Designing a minibinder against a Rhodovulum response regulator

The target is a DNA-binding response regulator of the NarL/FixJ family from Rhodovulum, and the sequence used may cover only part of the protein.

Target sequence: MKILIADDHELLRDALAALFRQADDIDADFVADLDAALEQVDKVGPYDLVLLDLKMPGMNELEGIERIRRTGKAQKVAILTGNDSPIVAEEALAHGAVGFIPKTLPAKSLLNAIRFMQAGETYLPAGYFQNSVESTSVKAIRTKLLPREYEVLRHLSHGKSNKEIANTLSISEATVKVHVKAIFRKLEVKNRTEAALLARNAQVE

Starting binder, a 70-residue miniprotein with three helices: SRSRRLLEEALDILRRFIESLPASRAETRADLAENYDLLREIAENPKPGDPTPDELTYYALDLIFENADQ

Backbone model:
């Protein structure tokens, strides 16, 4: 599939380009602002999907969605943004977007979101339709963590050291440290004690 | 190999991203630098259960995506 990504952050564009080079089914072009996106779509299009950053020059909030759609050379338009507000997501859909994607989405999930929209589905952030306040359950933790990260959390909550975890899982201690740091970021805890307490309170087995 | 070349590209982008962070994000910069060193250590001395080069690439890119504020 042929996609266009408009975002004014150079290193983010480089990271996205590296990601799409791993995906054999996605050919991506990149531009830095909305005017360049309009020119690119007109000259090089049609595109199967155009991803627009909300915070780039020329976007004027959400008017950029309709401007790209009016070219007739973008099959689908979606938003890629640091702003995950449900209100903004609703407005994007009202302007004809087929998705509203957080920039913090994991790389593998971003690829899947693109494929999901290509298949004709609408992508919305996790929790868009949820009114859940039961946030510390095992389910909530499993939603935030990769399977290997969850496995490491289980051992961590039982008081195992990084070395003990590495031996039990037959991985390097460096890999355990990477997973432990990811657990801290994703669960918004500051240290090992807080992570263990959160896991025990949620009854992670 | 193609997987190794992509990993080295992702690690280079992560390194440059870390260097681009402002002084106000010093804790983030330090944390990401430690992650960078760990990812390189795994890539150079993998155990059989460790992440593959393709998985390490995703991990490096995730660190960028998770920390790229707008």
């Amino acid at each position: 599939m042929k996609i266009l990504i408009a975002d004014d952050h150079e290193l983010l564009r480089d990271a996205l380009a590296a990601l799409f080079r791993q995906a054999d089914d996605i050919d991506a072009d990149f531009v830095a602002d909305l005017d360049a996106a309009l020119e690119q779509v007109d000259k090089v299009g049609p595109y199967d999907l155009v991803l627009l950053d909300l915070k780039m020059p020329g976007m004027n909030e959400l008017e950029g969605i309709e401007r790209i759609r009016r070219t007739g050379k973008a099959q689908k338009v979606a938003i890629l943004t640091g702003n995950d507000s449900p209100i903004v997501a609703e407005e994007a859909l009202a302007h004809g977007a087929v998705g509203f994607i957080p920039k913090t989405l994991p790389a593998k999930s971003l690829l899947n979101a693109i494929r999901f929209m290509q298949a004709g589905e609408t992508y919305l952030p996790a929790g868009y339709f949820q009114n859940s306040v039961e946030s510390t359950s095992v389910k909530a933790i499993r939603t935030k963590l990769l399977p290997r990260e969850y496995e490491v959390l289980r051992h961590l909550s039982h008081g195992k050291s990084n070395k003990e975890i590495a031996n039990t899982l037959s991985i390097s201690e460096a890999t355990v440290k990477v997973h432990v740091k990811a657990i801290f970021r994703k669960l918004e805890v500051k240290n090992r004690t807080e992570a263990a307490l959160l896991a025990r309170n949620a009854q992670v087995e | 190999s193609r997987s190794r070349r992509l990993l080295e590209e992702a690690l280079d982008i992560l390194r440059r991203f870390i260097e681009s962070l402002p002084a106000s994000r010093a804790e983030t910069r330090a944390d990401l630098a430690e992650n960078y060193d760990l990812l390189r250590e795994i890539a150079e001395n993998p155990k059989p259960g460790d992440p593959t080069p393709d998985e390490l690439t995703y991990y490096a890119l995730d660190l960028i995506f998770e920390n790229a504020d707008q």

The site has two parts. One includes the target's Leu11 to Gln22 and the region around Ala107. The other runs from its Ser172 to Arg185, with greasy Val178 among polar and positive residues. Every structure and outcome here is computed, and none is an experimental finding.

Each step makes swaps in the template, the leading binder at that point, and is compared with it.

Is it true that Pro51 to Leu and Tyr59 to Arg would leave binding unaffected? Prediction: yes, essentially. Leu51 keeps proline's contact with the target's Thr175 and also reaches Val178. Arg59 gives up tyrosine's contact with Val178 for a salt bridge to Glu149 and a hydrogen bond to His179. Gains and losses may cancel, and the template stays.

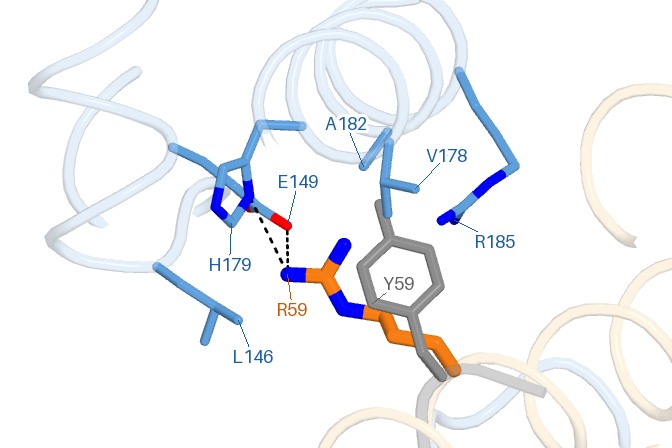
Tyr59 to Arg near the target's Glu149, Val178 and His179, with the old side chain gray, the new one orange and target residues blue. Dashes in these pictures mark polar contacts in a single prediction; the text goes by what most predictions agree on, which may be fewer bonds.

Do Leu6 to Asn and Asp62 to Ser damage binding? Prediction: they don't; binding is stable. Asn6 loses the target's Arg21 but stays against Gln22. Ser62 lets go of Pro106 while preserving the hydrogen bond to the Ala107 backbone, which a small hydroxyl can evidently supply too. Neither swap is kept.

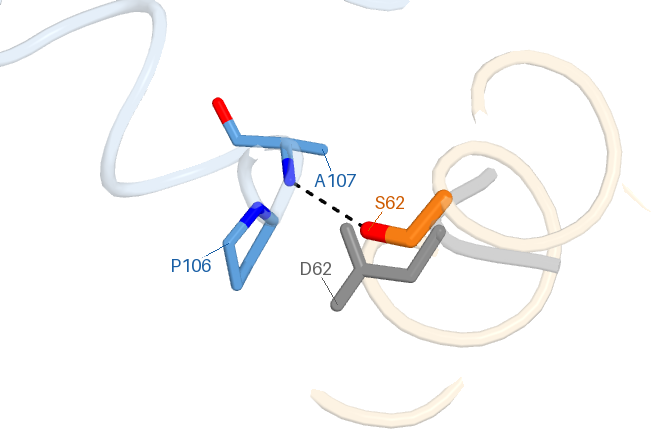
Asp62 to Ser beside the target's Pro106 and Ala107.

Is a variant with Asn35 to Asp, Tyr58 to Asp and Glu66 to Ala worth making for tighter binding? Prediction: probably not; binding looks unchanged. Asp35 forms salt bridges with the target's Lys181 and Arg185, while Ala66 forfeits its link to Arg185. Asp58 trades the ring's contacts with Leu19, Ala107 and Leu111 for a hydrogen bond to Gln22. The template stands.

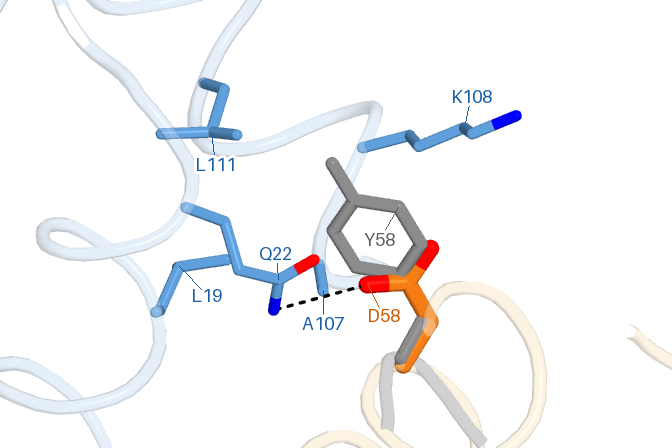
Tyr58 to Asp among the target's Leu19, Gln22, Ala107 and Leu111.

Suppose Tyr59 to Arg and Asp62 to Ser are introduced together. What happens to binding? Prediction: it probably weakens. The template uses these positions to hold the target's Val178, Pro106 and Ala107, but the variant cannot be placed reliably. Each swap was tolerated in other company, and no contacts are available to explain the difference. The pair is dropped.

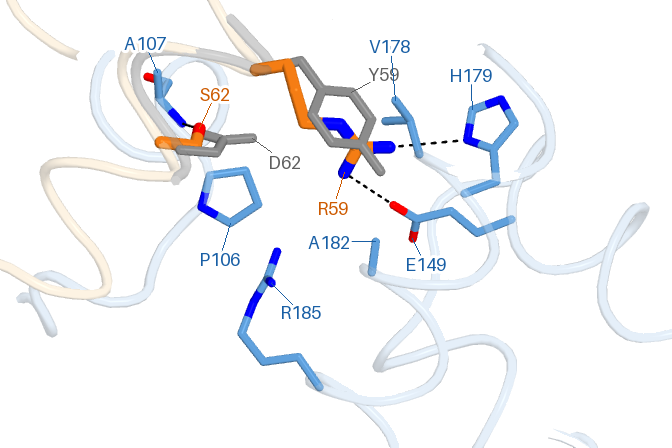
Tyr59 to Arg and Asp62 to Ser, with the target's Pro106, Ala107 and Val178.

Would Leu6 to Asn, Leu39 to Phe and Tyr58 to Asp leave binding as it is? Prediction: no, it would rise. Asn6 only grazes the target's Gln22, and Asp58 leaves tyrosine's greasy partners to sit near Gln22 and Lys108. Phe39 meets Val178 as leucine did, and the binder's Leu63 gains Arg185. The larger ring may fit Val178 better, though it is not tested alone. All three swaps enter the template.

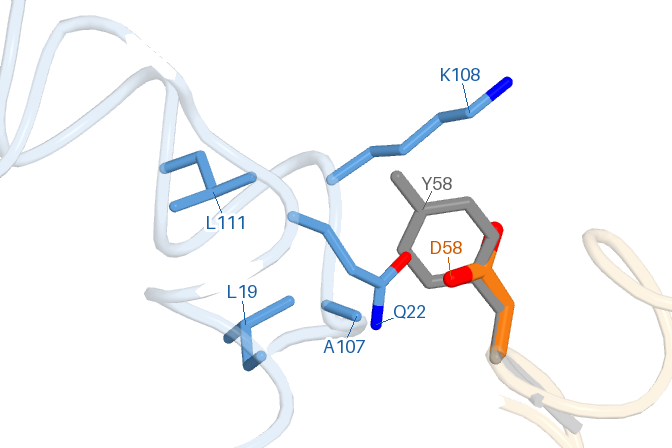
Tyr58 to Asp near the target's Leu19, Gln22 and Lys108.

Do Lys47 to Glu and Asp50 to Pro harm binding? Prediction: they do; it suffers. Asp50 hydrogen-bonds to the target's Ser172 and Thr175, which proline cannot do, and Pro50 rests against Arg148 instead. Glu47 takes over those bonds, where lysine simply lay against Ser172. The replacement is apparently not equivalent, perhaps because the loop must rearrange. The template is retained.

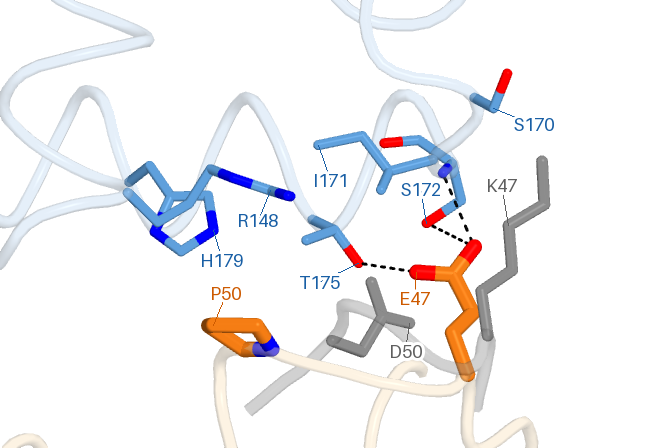
Lys47 to Glu and Asp50 to Pro around the target's Arg148, Ser172 and Thr175.

If we want tighter binding, are Pro51 to Leu and Ile64 to Gln worth making? Prediction: yes, likely so. Leu51 extends from the target's Thr175 to Val178 and His179, while Gln64 loses isoleucine's hold on Ala15. The binder's Tyr59 now hydrogen-bonds to Glu149 and His179 and touches Ala182. Leu51 brought no gain alongside Arg59, so it may work best with tyrosine, although Gln64 could also contribute. Both swaps are carried forward.

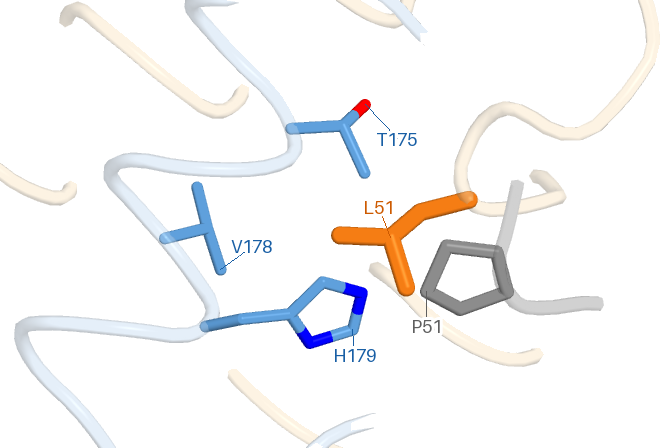
Pro51 to Leu by the target's Thr175, Val178 and His179.

Suppose we introduce Ile42 to Met, Leu51 to Phe and Tyr59 to Ile. How does binding respond? Prediction: it probably weakens. The binder sits differently, with Met42 moving from the target's Ala174 and Thr175 to Arg185, and Phe51 meeting Val178 and Lys181. Ile59 lies against Lys177 and has no hydroxyl for Glu149 or His179. The original arrangement seems to depend on some of these side chains, and we keep it.

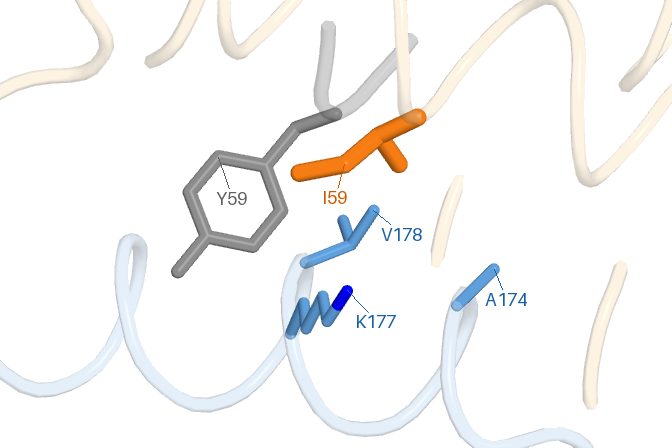
Tyr59 to Ile with the target's Ala174, Lys177 and Val178, the old binder overlaid on the new pose.

Is it true that Leu38 to Trp and Gly49 to His make no difference to binding? Prediction: no, it drops sharply. Leu38 nestles among the target's Ala174, Lys177 and Val178, while Gly49 skims Arg148 and Ile171. The variant has no trustworthy placement, so crowding by tryptophan or strain in the loop is only a guess. Both swaps are discarded.

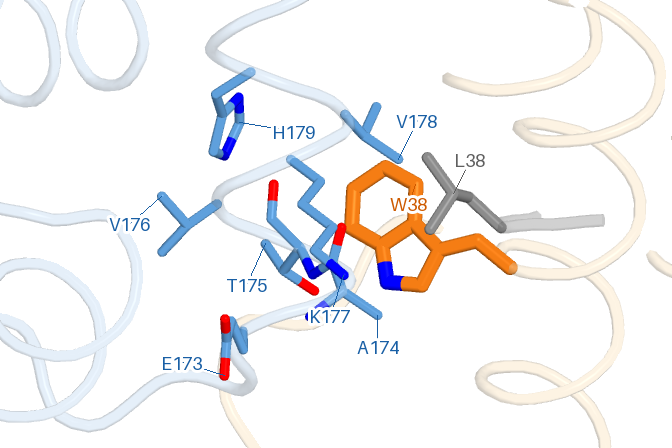
Leu38 to Trp near the target's Ala174, Lys177 and Val178, the variant overlaid on the earlier pose.

Is binding damaged by Asn35 to Trp and Ile42 to Gln? Prediction: it is, severely. Trp35 spreads from the target's Lys181 onto Val178 and Ala182. Gln42 replaces nonpolar contact with Ala174 and Thr175 by hydrogen bonds to Ser172 and Thr175. Those are also the partners of the binder's Asp50, so the new bonds may add little, and the bulky ring may disturb the fit. The template stays.

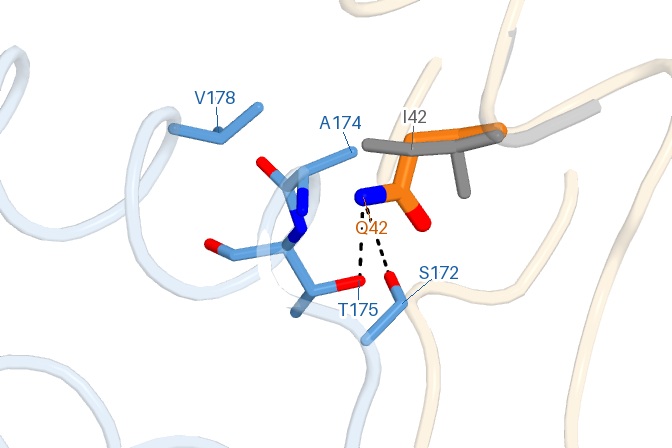
Ile42 to Gln by the target's Ser172, Ala174 and Thr175, the old binder overlaid on the new pose.

Should we make Leu38 to Glu, Phe39 to Leu and Ala60 to Met in pursuit of tighter binding? Prediction: no, the variant probably binds far worse. In the template, Leu38 and Phe39 both cover the target's Val178, and Ala60 has no lasting partner. No dependable complex emerges, but a charge against that greasy surface is a plausible cost. None of these is adopted.

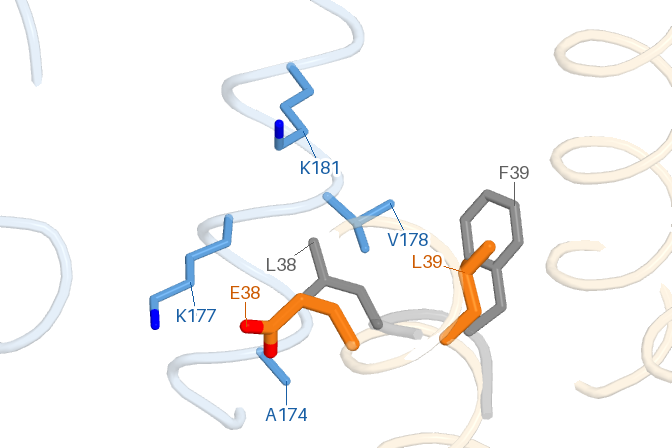
Leu38 to Glu and Phe39 to Leu, with the target's Ala174, Lys177 and Val178.

What if Ile42 to Val and Pro48 to Phe are introduced? Prediction: binding probably weakens greatly. Ile42 lies on the target's Ala174 and Thr175, and Pro48 just brushes Ser170. The variant's position is uncertain. Valine may be too short, or the loop may need proline's stiffness, and this step cannot separate the two. The template is unchanged.

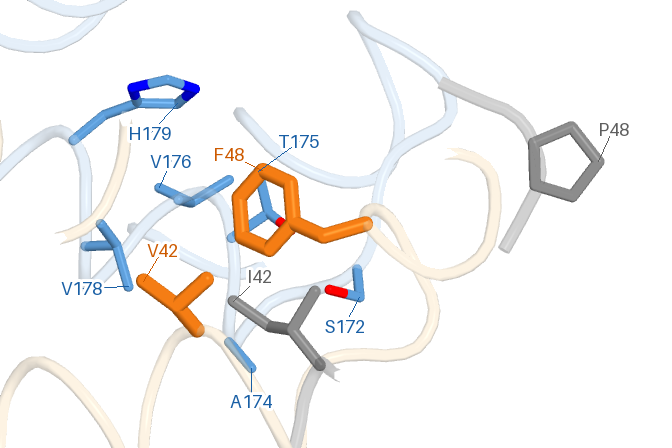
Ile42 to Val and Pro48 to Phe, with the target's Ser172, Ala174 and Thr175, the variant overlaid on the earlier pose.

Would binding be unaffected by Asp31 to Glu and Asn35 to Asp? Prediction: no, it would rise. Glu31 loses aspartate's salt bridge to the target's Lys181, but Asp35 adds bridges to Lys181 and Arg185 where asparagine only touched the lysine. An acid should suit this positive patch, though Asp35 gave no net gain earlier with different companions. The pair joins the template.

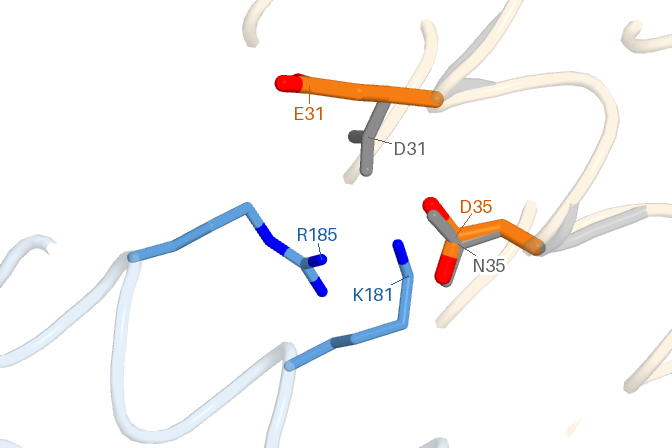
Asn35 to Asp and Asp31 to Glu facing the target's Lys181 and Arg185, the old binder overlaid on the new pose.

Do Leu38 to Ile and Leu61 to Tyr hurt binding? Prediction: they do, badly. Ile38 keeps the target's Ala174 and Lys177 but loses Val178. Tyr61 keeps Leu19 and shifts from Ala15 to Ala18. Meanwhile the binder's Ile13 and Arg16 lose Asp14, and Arg16 also leaves Leu11, suggesting that the altered shapes unseat the first helix. Both leucines stay.

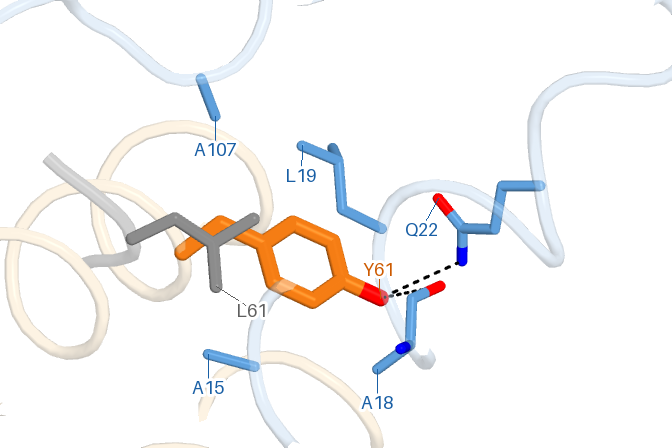
Leu61 to Tyr against the target's Ala15, Ala18 and Leu19.

Is a variant with Glu9 to Tyr and Glu31 to Asp worth making for a tighter hold? Prediction: yes, probably. Tyr9 exchanges a salt bridge to the target's Arg21 for contact with both Ala18 and Arg21, whose long side chain can suit an aromatic ring. Restored Asp31 bridges Lys181 and Arg185, which glutamate did not, although the binder's Glu66 loses Arg185. Either swap could be responsible, and both are kept.

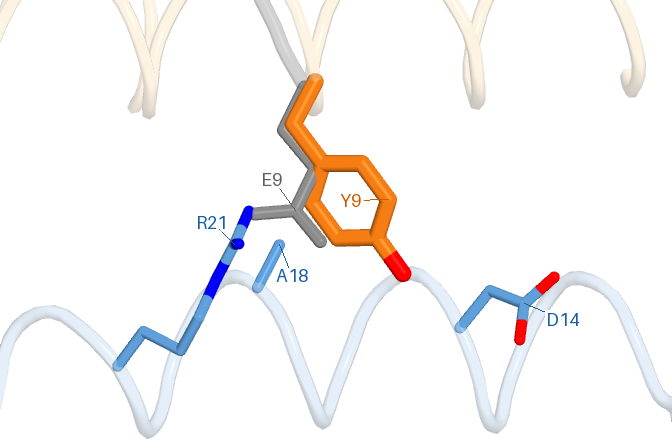
Glu9 to Tyr near the target's Ala18 and Arg21.

Suppose we introduce Tyr9 to Met and Arg16 to Asn. What becomes of binding? Prediction: it probably weakens. Met9 leaves the target's Ala18 and Arg21 and hardly reaches Gln22. Asn16, short and neutral, loses both Leu11 and the salt bridge to Asp14. The binder's Ile13 disengages too, so the first helix appears to lose its grip. The template holds.

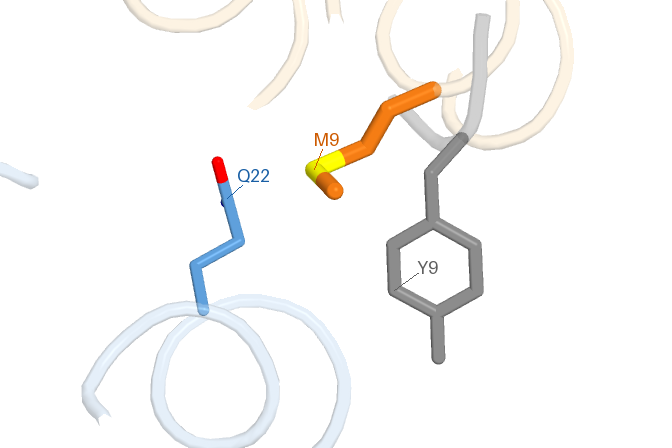
Tyr9 to Met near the target's Gln22, the old binder overlaid on the new pose.

Is it true that Glu34 to Leu and Phe65 to Tyr would leave binding intact? Prediction: no, it would drop. Leu34 cannot form the salt bridge to the target's Lys181. Tyr65 keeps Leu12 but turns from Ala15, Leu16, Leu19 and Ala107 toward Leu80 and Lys103, perhaps because its hydroxyl is unwelcome in that greasy pocket. Neither swap is kept.

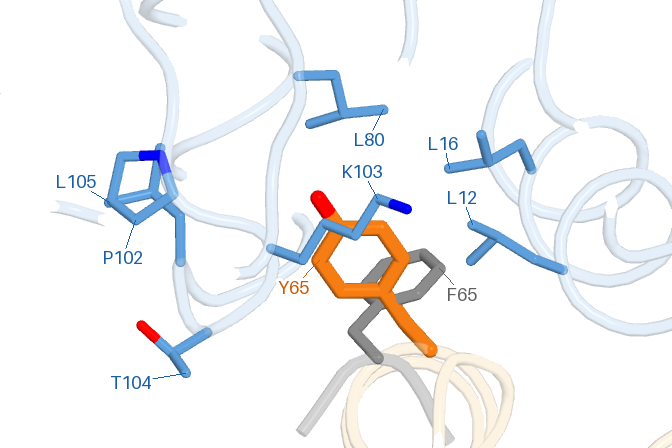
Phe65 to Tyr among the target's Leu12, Leu16, Leu80 and Lys103.

The best design overall is therefore the template carrying Asn6, Tyr9, Asp35, Phe39, Leu51, Asp58 and Gln64. It is predicted to bind far better than the starting binder, with a confidently modelled interface.

Final sequence: SRSRRNLEYALDILRRFIESLPASRAETRADLAEDYDLFREIAENPKPGDLTPDELTDYALDLQFENADQ

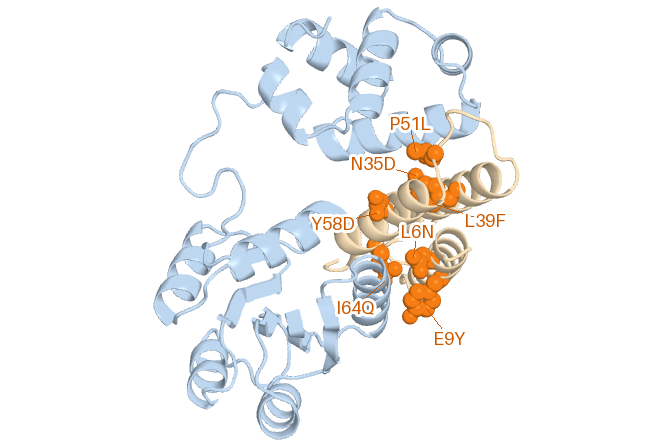
The whole final complex, with the target pale blue, the binder pale orange and side chains that differ from the start as orange spheres.

What, then, does this target want? The predictions favor well-fitted nonpolar side chains on both parts of the site. The binder's Leu61 and Phe65 cover the target's Ala15 and Leu19, and its Leu38, Phe39, Ile42 and Leu51 surround the target's Ala174, Thr175 and Val178. Tyrosine is favored at binder position 9, against the target's Ala18 and Arg21, and at 59, where it combines packing with hydrogen bonds to Glu149 and His179.

Around these, the predictions favor matched polar groups: acids at binder positions 31, 34 and 35 for the target's Lys181 and Arg185, Asp50 for its Ser172 and Thr175, and Arg16 for its Asp14. Binder positions 6, 58 and 64 tolerate polar replacements. The predictions discourage reshaping Leu38 or Ile42, putting tyrosine at 61 or 65, and reworking the loop from 47 to 50, although every swap came in company, so these cautions rest on combinations.